A minibinder against a Chryseobacterium lumazine-binding protein

A proline at the start of a short helix, followed closely by an isoleucine, a phenylalanine and a tryptophan, marked the binding site on this lumazine-binding protein from Chryseobacterium. Facing it was a helical minibinder of 64 residues. All structures and changes in binding were computed predictions, not laboratory measurements.

Target sequence: MKKIASVFFLLFYCFFYSQDLKVSDEEIYEVINFIIKDGSQKTFKEIKIITEDPNVKSDSKYYEDKILKEFFNVKDLKVIKDQYKTINDFVLNPKYILNLRIIHKEKLLSYSPSPISFWTEFNKKHGNVAFMFVGKPLFTSDKKRVIINYGYYCGGLCGKGERVILKKEKNIWVIEKVVSGFIS

Starting binder: MTMLEATPEDREDFYEKDLPIFTEQYRARFGQDAPDAEVKERFDRFFTQFWGFLWSLKISLENQ

The two are predicted to dock like this:
């Protein structure tokens, strides 16, 4: 009796906490590879390197939450926020990215904390090429919409970044909305 | 919103430490008589955006 009740309670506890949306690597990298292809077609400089978006929260979070509330219903916002809890654990998997060299955030930062010294060291090691940064795709429950950060840098006077909402139409990803961004 | 802007304290450090170096490099590339206002505008754009990215990398790694 006591051992059976304890097992049932443990199974109920595990079941309760396993209700998060599950997204496979194939689903994640379908989105990331769309971003890589789309970005490469729109950029003028060769992108050879990719890294993870740093995904640091900022004081502008309130403004972004307002835009997201206008675009997503309450259910999807909850699902996206649940995925956001582990956003800093996201690491690019070379199995799914064929034509770019992955340089992870730690290695990239080791080049220098100074913007000037960074590009001197980067260009010495890799040549006159751009790098892309890409964030963890955050899916709606039906997996037909994604919010993702991405961009590239190609030197001191060359960069672009965007937070976008993607929509899957007839098995094809398209950019539905640019939520925010910069061009330098 | 993928990039953090530098704080006011960080900007003062940039102007003291990095702006002279940037100015020398910028003028070597774009002309020794490039006006201070042009150089500063380009410096502000470059360092605000890319310094924010480097700072974000640091914060991201510290929070893992």
């Amino acid at each position: 009796m006591k051992k059976i009740a304890s097992v049932f309670f443990l199974l109920f506890y595990c079941f309760f906490y396993s209700q998060d949306l599950k997204v496979s690597d194939e689903e994640i990298y379908e989105v990331i590879n769309f971003i890589i292809k789309d970005g490469s077609q729109k950029t003028f400089k060769e992108i050879k390197i990719i890294t993870e978006d740093p995904n640091v929260k900022s004081d502008s979070k309130y403004y972004e939450d307002k835009i997201l509330k206008e675009f997503f219903n309450v259910k999807d916002l909850k699902v996206i926020k649940d995925q956001y809890k582990t956003i800093n654990d996201f690491v690019l998997n070379p199995k799914y990215i064929l034509n770019l060299r992955i340089i992870h955030k730690e290695k990239l930062l080791s080049y220098s904390p100074s913007p000037i010294s960074f590009w001197t060291e980067f260009n010495k090691k890799h040549g006159n090429v751009a790098f892309m940064f890409v964030g963890k795709p955050l899916f709606t429950s039906d997996k037909k919409r994604v919010i993702i950060n991405y961009g590239y840098y190609c030197g001191g006077l060359c960069g672009k970044g965007e937070r976008v909402i993607l929509k899957k139409e007839k098995n094809i990803w398209v950019i539905e909305k640019v939520v925010s961004g910069f061009i330098s | 919103m993928t990039m953090l802007e530098a704080t006011p304290e960080d900007r003062e450090d940039f102007y003291e430490k990095d702006l002279p170096i940037f100015t020398e490099q910028y003028r070597a590339r774009f002309g020794q008589d490039a006006p201070d206002a042009e150089v500063k505008e380009r410096f502000d754009r470059f360092f605000t955006q890319f310094w924010g990215f480097l700072w974000s990398l640091k914060i991201s790694l510290e929070n893992q």

That proline, the target's Pro115, lay against Phe46, Phe47, Phe50, Trp51 and Leu54 of the binder's second helix. Further along, binder Phe53 met the target's Pro54, Phe131, Phe133 and Tyr153, while the first helix touched target Ile116 and Leu157. Each mutant was made from the best design so far, called the incumbent.

The first mutant changed glutamate 9 to aspartate, alanine 34 to threonine, threonine 48 to serine and leucine 54 to lysine. Per the model, it probably impaired recognition severely, and it was dropped. No reliable complex emerged. Of the four original residues, only Leu54 had steadily touched the target, at Pro113, Pro115 and Phe118, so a charge on that nonpolar patch was the likeliest cause.

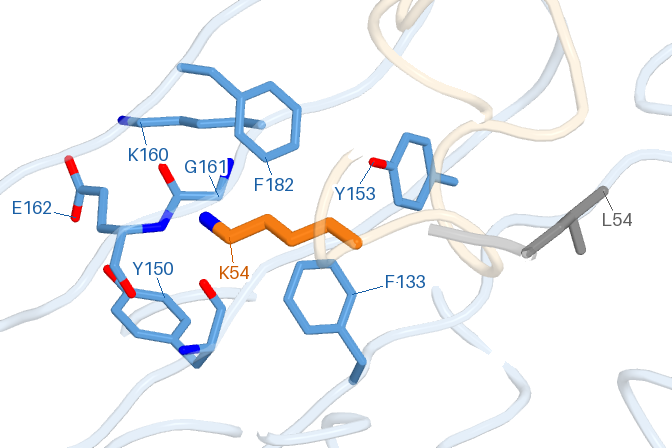
Leucine 54 to lysine, laid onto the earlier pose, with the old side chain gray, the new one orange and target residues, including Phe133, Tyr153 and Phe182, blue. Here and below, any dashes link polar atoms that lie close in one sampled model; the text follows the consensus of the predictions, so the two can differ.

Changing phenylalanine 14 to isoleucine and tryptophan 51 to phenylalanine was predicted to make a far tighter binder, which became the incumbent. Position 14, in the first helix, went from having no steady partner to resting on target Pro113 and Ser114, while position 51 stayed on Pro115. The binder's N-terminus also engaged, Thr2 meeting target Ser110 and Met3 forming a backbone hydrogen bond with target Leu109. Smaller side chains may have allowed closer seating, though neither mutation was tested alone.

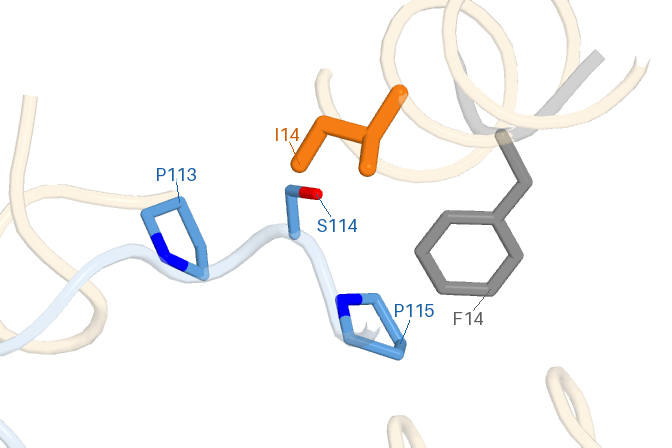
Phenylalanine 14 to isoleucine beside target Pro113, Ser114 and Pro115, with the old binder laid onto the new pose.

Next came glutamine 49 to serine with phenylalanine 50 to leucine. The verdict was a large predicted loss, with no dependable pose. Gln49 had hydrogen-bonded to target Ser184, and Phe50 had sat among target Pro115, Phe118, Trp119, Phe131 and Tyr153. Leucine would plausibly fill that aromatic pocket less well than a ring.

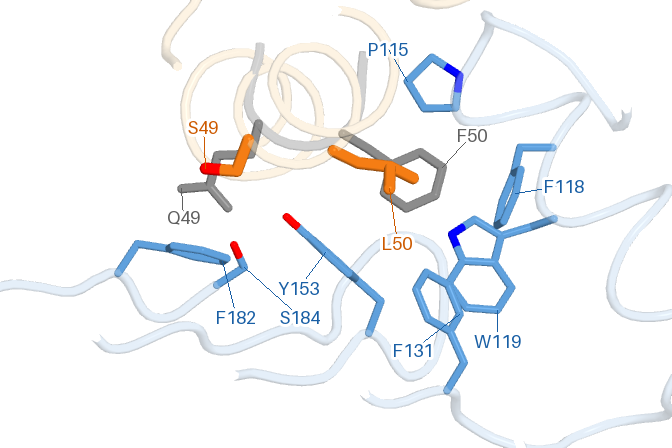
Phenylalanine 50 to leucine and glutamine 49 to serine, with target Phe118, Trp119, Tyr153 and Ser184.

Methionine 1 to threonine, phenylalanine 47 to leucine, phenylalanine 51 to isoleucine and lysine 58 to phenylalanine together greatly weakened modelled recognition. Met1 had touched target Pro113, Lys58 target Leu109, and both phenylalanines Pro115. The mutant could not be placed with confidence, but removing two rings from that proline may have contributed.

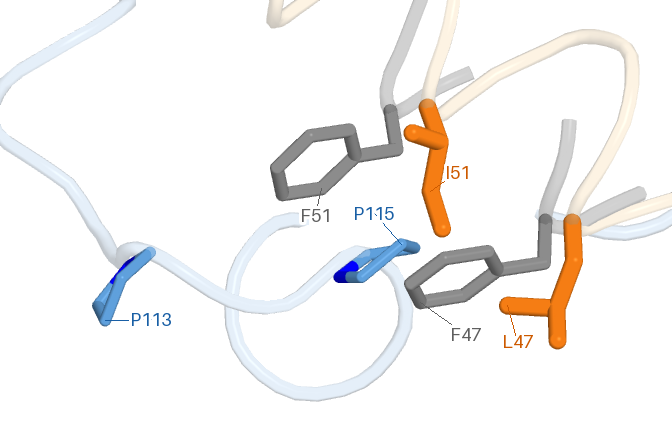
Phenylalanine 51 to isoleucine and phenylalanine 47 to leucine, beside target Pro113 and Pro115.

With aspartate 18 to threonine, phenylalanine 46 to methionine, serine 60 to leucine and asparagine 63 to histidine, the binder was expected to be looser than the incumbent. Thr18 touched target Pro115 and Ile116 but lacked aspartate's hydrogen bond to Ser114. Met46 kept target Pro115 and Gly156 while losing Ile116 and Trp119. Leu60 traded hydrogen bonds to target Pro54, Asn88 and Lys105 for packing against Val56 and Asn88, and position 63 lost a marginal contact. The new packing apparently did not repay these losses.

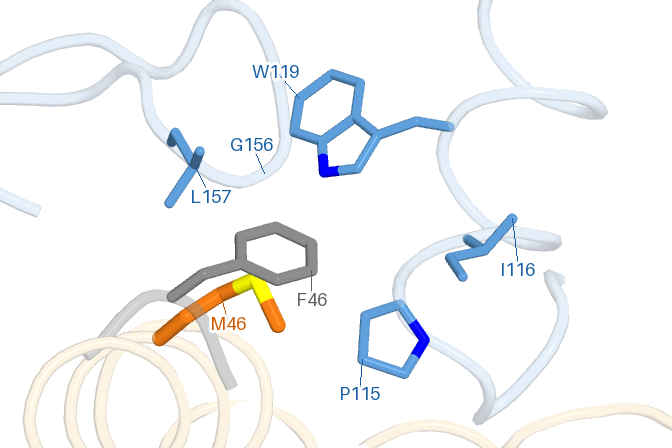
Phenylalanine 46 to methionine, with target Pro115, Ile116, Trp119 and Gly156.

Another mutant combined glutamine 25 to arginine, glutamine 49 to glycine, phenylalanine 50 to leucine and serine 60 to glutamate. The computed result was a heavy loss, without a credible complex. Gln25 had only grazed target Ile116, so suspicion fell on the ring missing from the aromatic pocket, on glycine loosening the helix and on disturbed hydrogen bonds at position 60.

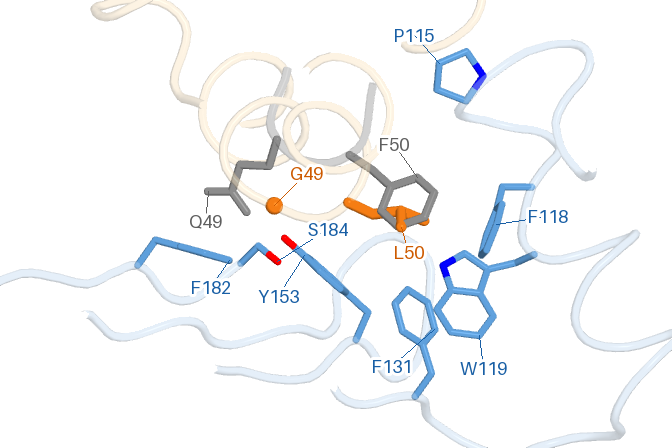
Phenylalanine 50 to leucine and glutamine 49 to glycine, with target Trp119, Tyr153, Phe182 and Ser184.

According to the model, glutamine 49 to serine with serine 60 to glutamine probably damaged recognition badly. Gln49 had reached target Phe182 and Ser184, and Ser60 had bonded to target Asn88, Lys105 and the backbone of Pro54. Both replacements could still form hydrogen bonds, and without a trustworthy pose the contacts did not explain the result.

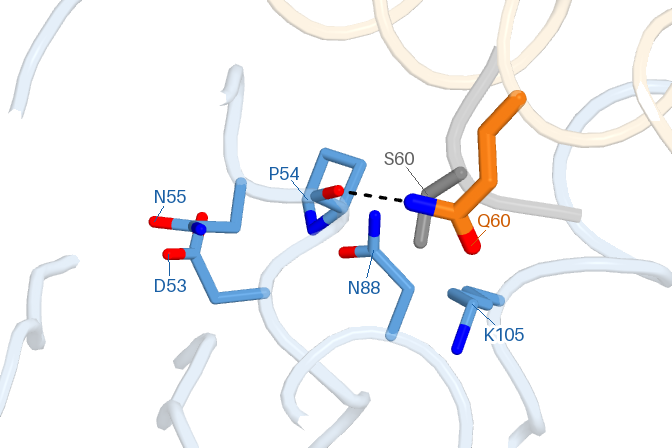
Serine 60 to glutamine, near target Pro54, Asn88 and Lys105.

Phenylalanine 22 to tryptophan, phenylalanine 50 to isoleucine, serine 56 to glycine and serine 60 to glutamate gave a much looser predicted binder of uncertain placement. Phe22 had rested on target Leu157, and Ser56 on target Pro54 and Val56. Again the aromatic pocket lost its ring and the helix acquired a glycine, either of which could have mattered.

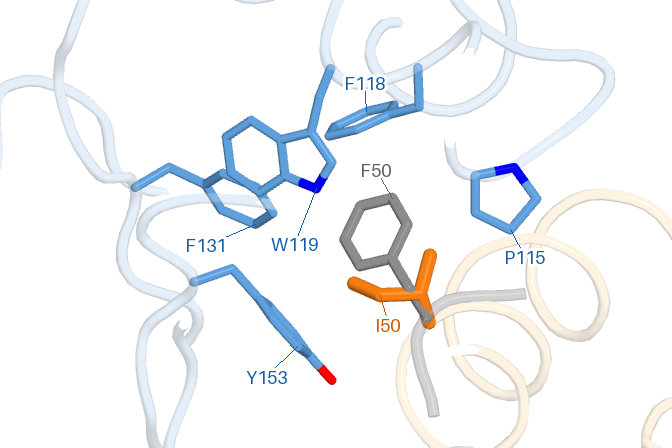
Phenylalanine 50 to isoleucine, among target Pro115, Phe118, Trp119, Phe131 and Tyr153.

Aspartate 18 to leucine was then paired with phenylalanine 22 to tryptophan. The prediction was a steep loss, with no settled pose. Leucine could not reproduce the aspartate's hydrogen bond to target Ser114, and tryptophan may have been too bulky beside target Leu157.

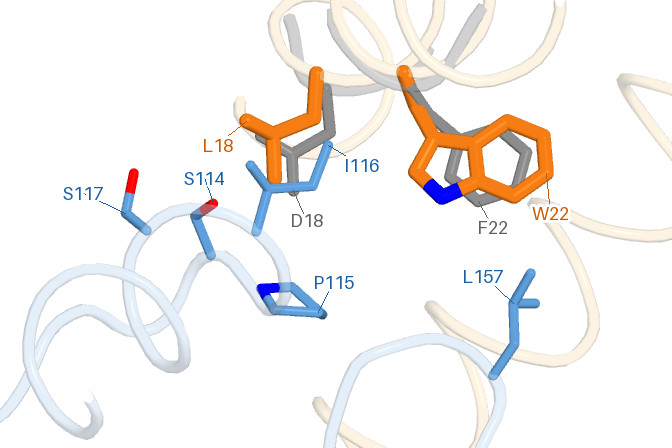
Aspartate 18 to leucine and phenylalanine 22 to tryptophan, laid onto the earlier pose near target Ser114, Ile116 and Leu157.

Phenylalanine 46 to valine, leucine 54 to phenylalanine, leucine 57 to proline and isoleucine 59 to phenylalanine sharply reduced predicted recognition, leaving no reliable structure. All four positions had touched the target, Leu57 at Pro54, Lys105 and Leu109. Proline probably disrupted the second helix, and valine was unlikely to span the surface that Phe46 had covered.

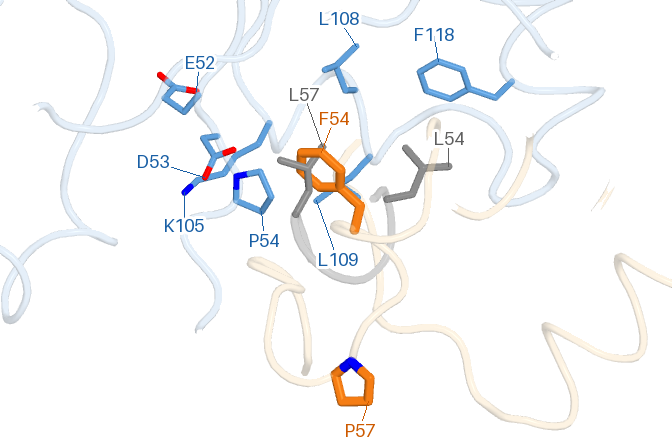
Leucine 54 to phenylalanine and leucine 57 to proline, laid onto the earlier pose near target Pro54, Lys105, Leu109 and Phe118.

A binder carrying phenylalanine 22 to tryptophan, phenylalanine 50 to leucine, serine 56 to alanine and serine 60 to glutamine was computed to be far looser, and its position was unresolved. Alanine suits a helix, so the likelier liabilities were the ring lost beside target Phe118 and Trp119 and the added bulk at target Leu157.

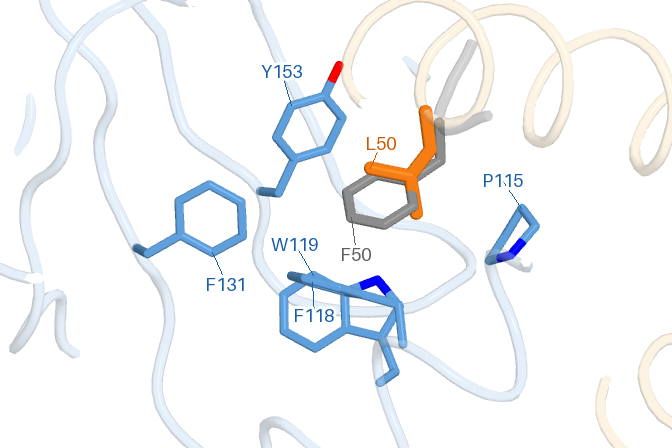
Phenylalanine 50 to leucine, among target Pro115, Phe118, Trp119, Phe131 and Tyr153.

Next were glutamate 16 to glutamine, glutamine 49 to serine, serine 60 to glutamine and leucine 61 to tyrosine. The verdict was a predicted gain, and all four passed into the new incumbent. Ser49 gave up target Phe182 and Ser184 for hydrogen bonds to Tyr153. Gln60 kept serine's hydrogen-bond partners and also leaned on target Asn88. Tyr61 covered target Glu106 and Leu109 as leucine had, and position 16 still made no steady contact. The same mutations at 49 and 60 had fared very poorly as a pair, so Gln16, Tyr61 or both seemed to alter their effect, in a way the contacts did not reveal.

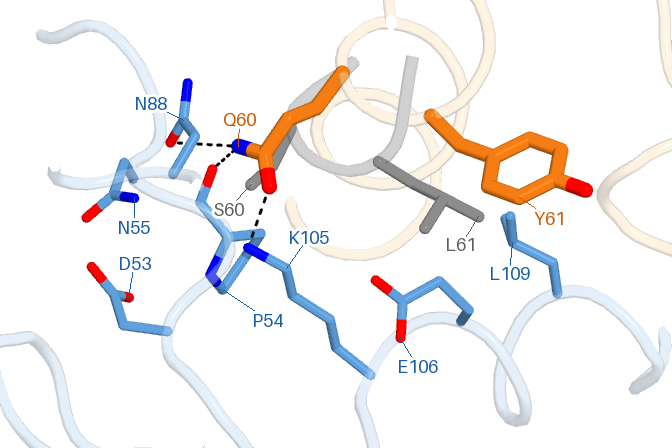
Serine 60 to glutamine and leucine 61 to tyrosine, with target Pro54, Asn88, Lys105, Glu106 and Leu109.

Per the model, phenylalanine 22 to isoleucine, phenylalanine 46 to asparagine, phenylalanine 47 to methionine and leucine 54 to tryptophan probably impaired recognition greatly. No convincing complex formed. Two rings were removed from target Pro115, one in favor of a polar amide, and tryptophan may have crowded target Phe118 where leucine had fitted.

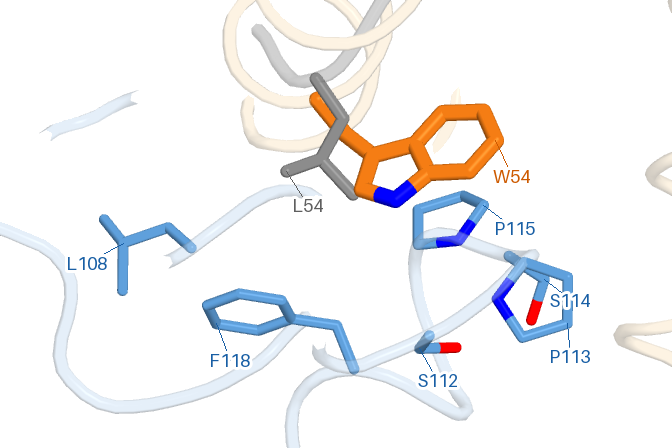
Leucine 54 to tryptophan, near target Pro113, Pro115 and Phe118.

Leucine 57 to asparagine with glutamine 60 to leucine was expected to loosen binding greatly. Leu57 had nestled among target Pro54, Lys105, Leu108 and Leu109, whereas Asn57 only brushed Leu109. Leu60 lost glutamine's hydrogen bonds and scarcely reached target Pro54, and binder Met3 lost its backbone bonds to target Leu109 and Tyr111. The surface seemed to call for a nonpolar residue at 57 and a polar one at 60, the reverse of this arrangement.

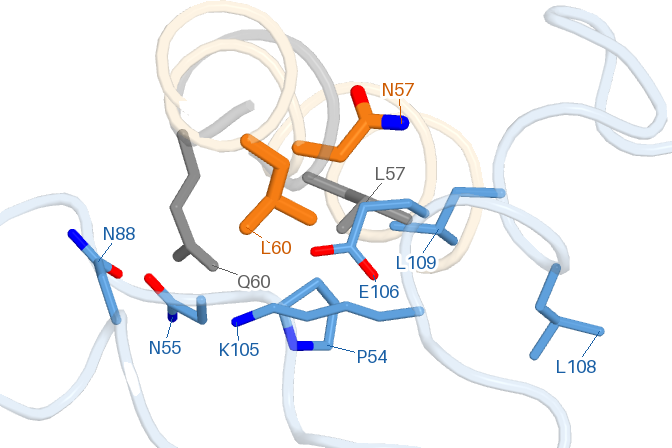
Leucine 57 to asparagine and glutamine 60 to leucine, with target Pro54, Asn88, Lys105 and Leu109.

Serine 56 to tryptophan and leucine 57 to tryptophan were assessed together. The outcome was a large computed loss, with no secure pose. Ser56 had only skimmed target Val56, but Leu57 was closely surrounded, and its niche probably could not hold an indole ring.

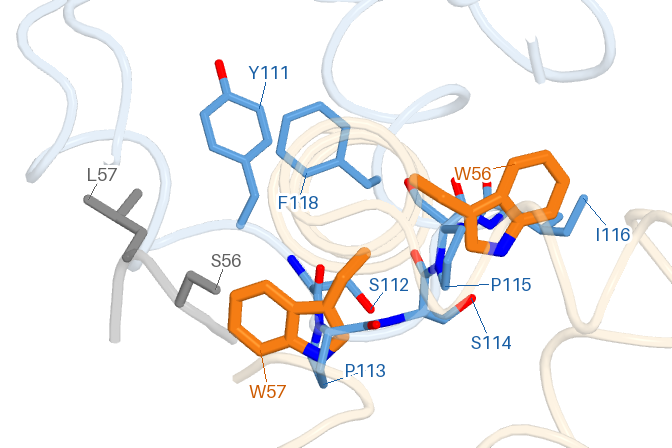
Serine 56 and leucine 57 to tryptophan, laid onto the earlier pose, with target Tyr111, Pro113, Pro115 and Phe118.

Methionine 1 to isoleucine, phenylalanine 22 to isoleucine, arginine 45 to leucine and leucine 57 to isoleucine left modelled recognition about the same, and the incumbent stayed. Each position kept its target partners: Pro113 for 1, Ile116 and Leu157 for 22, Ser184 for 45 and the whole niche for 57. Elsewhere, binder Arg42 and Phe43 gained interactions with target Leu157, while Phe30 lost it and Phe46 lost target Trp119. Branched nonpolar side chains appeared adequate at all four sites.

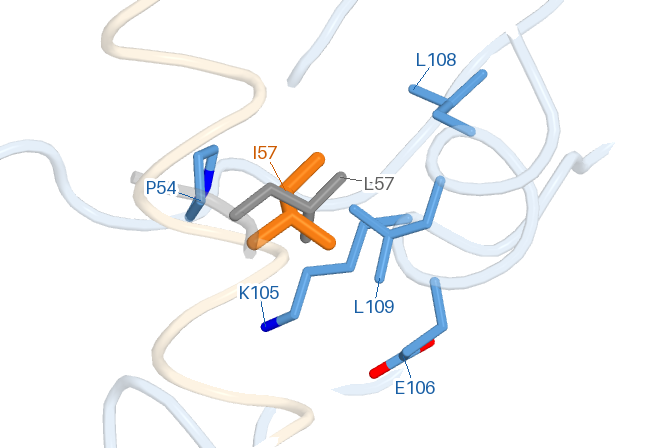
Leucine 57 to isoleucine, among target Pro54, Lys105, Leu108 and Leu109.

Alanine 6 to leucine, isoleucine 21 to methionine, phenylalanine 46 to leucine and phenylalanine 47 to arginine made a far looser predicted binder that could not be reliably positioned. Ala6 had touched target Pro113, and Ile21 target Ile116. The likeliest harm lay at target Pro115, where two rings gave way to a smaller side chain and a charged one.

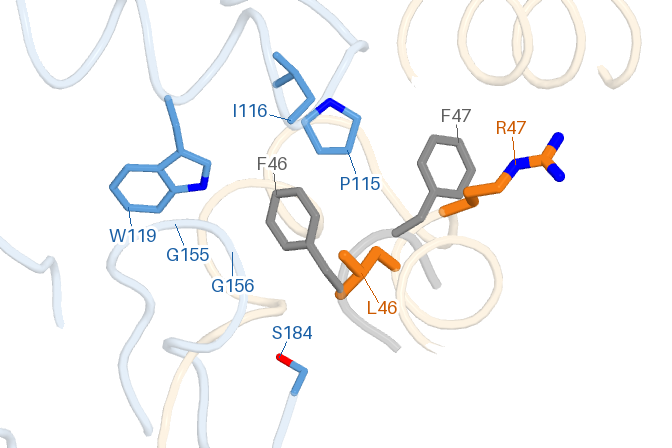
Phenylalanine 46 to leucine and phenylalanine 47 to arginine, laid onto the earlier pose near target Pro115, Ile116 and Trp119.

The best design overall differed from the start by Ile14, Gln16, Ser49, Phe51, Gln60 and Tyr61. It was predicted to bind far better, through a confidently modelled interface.

Final binder: MTMLEATPEDREDIYQKDLPIFTEQYRARFGQDAPDAEVKERFDRFFTSFFGFLWSLKIQYENQ

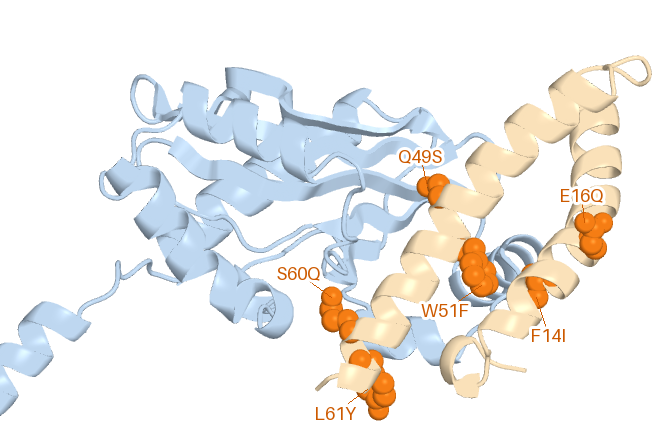
The whole final complex, with the target pale blue, the binder pale orange and side chains that differ from the start as orange spheres.

The predictions favored an aromatic helical face over the target's Pro115 and the rings around it, supplied by binder Phe46, Phe47, Phe50, Phe51 and Phe53. Every mutant that replaced Phe46, Phe47 or Phe50 lost ground, although none changed only one residue. Beside this core, the favored side chains were medium-sized and aliphatic: isoleucine at 14, leucine at 54, and leucine or isoleucine at 57.

At the rim, the predictions favored hydrogen bonds from binder Asp18 to target Ser114, from binder position 60 to target Pro54, Asn88 and Lys105, and from the binder's N-terminal backbone to target Leu109 and Tyr111. Ser49 and Gln60 were favored only in the company of Gln16 and Tyr61. The changes to avoid, as far as combined mutations could show, were charged or polar groups in the nonpolar core, tryptophan at 22, 54 or 57, leucine or glutamate at 60, and proline or glycine within the second helix.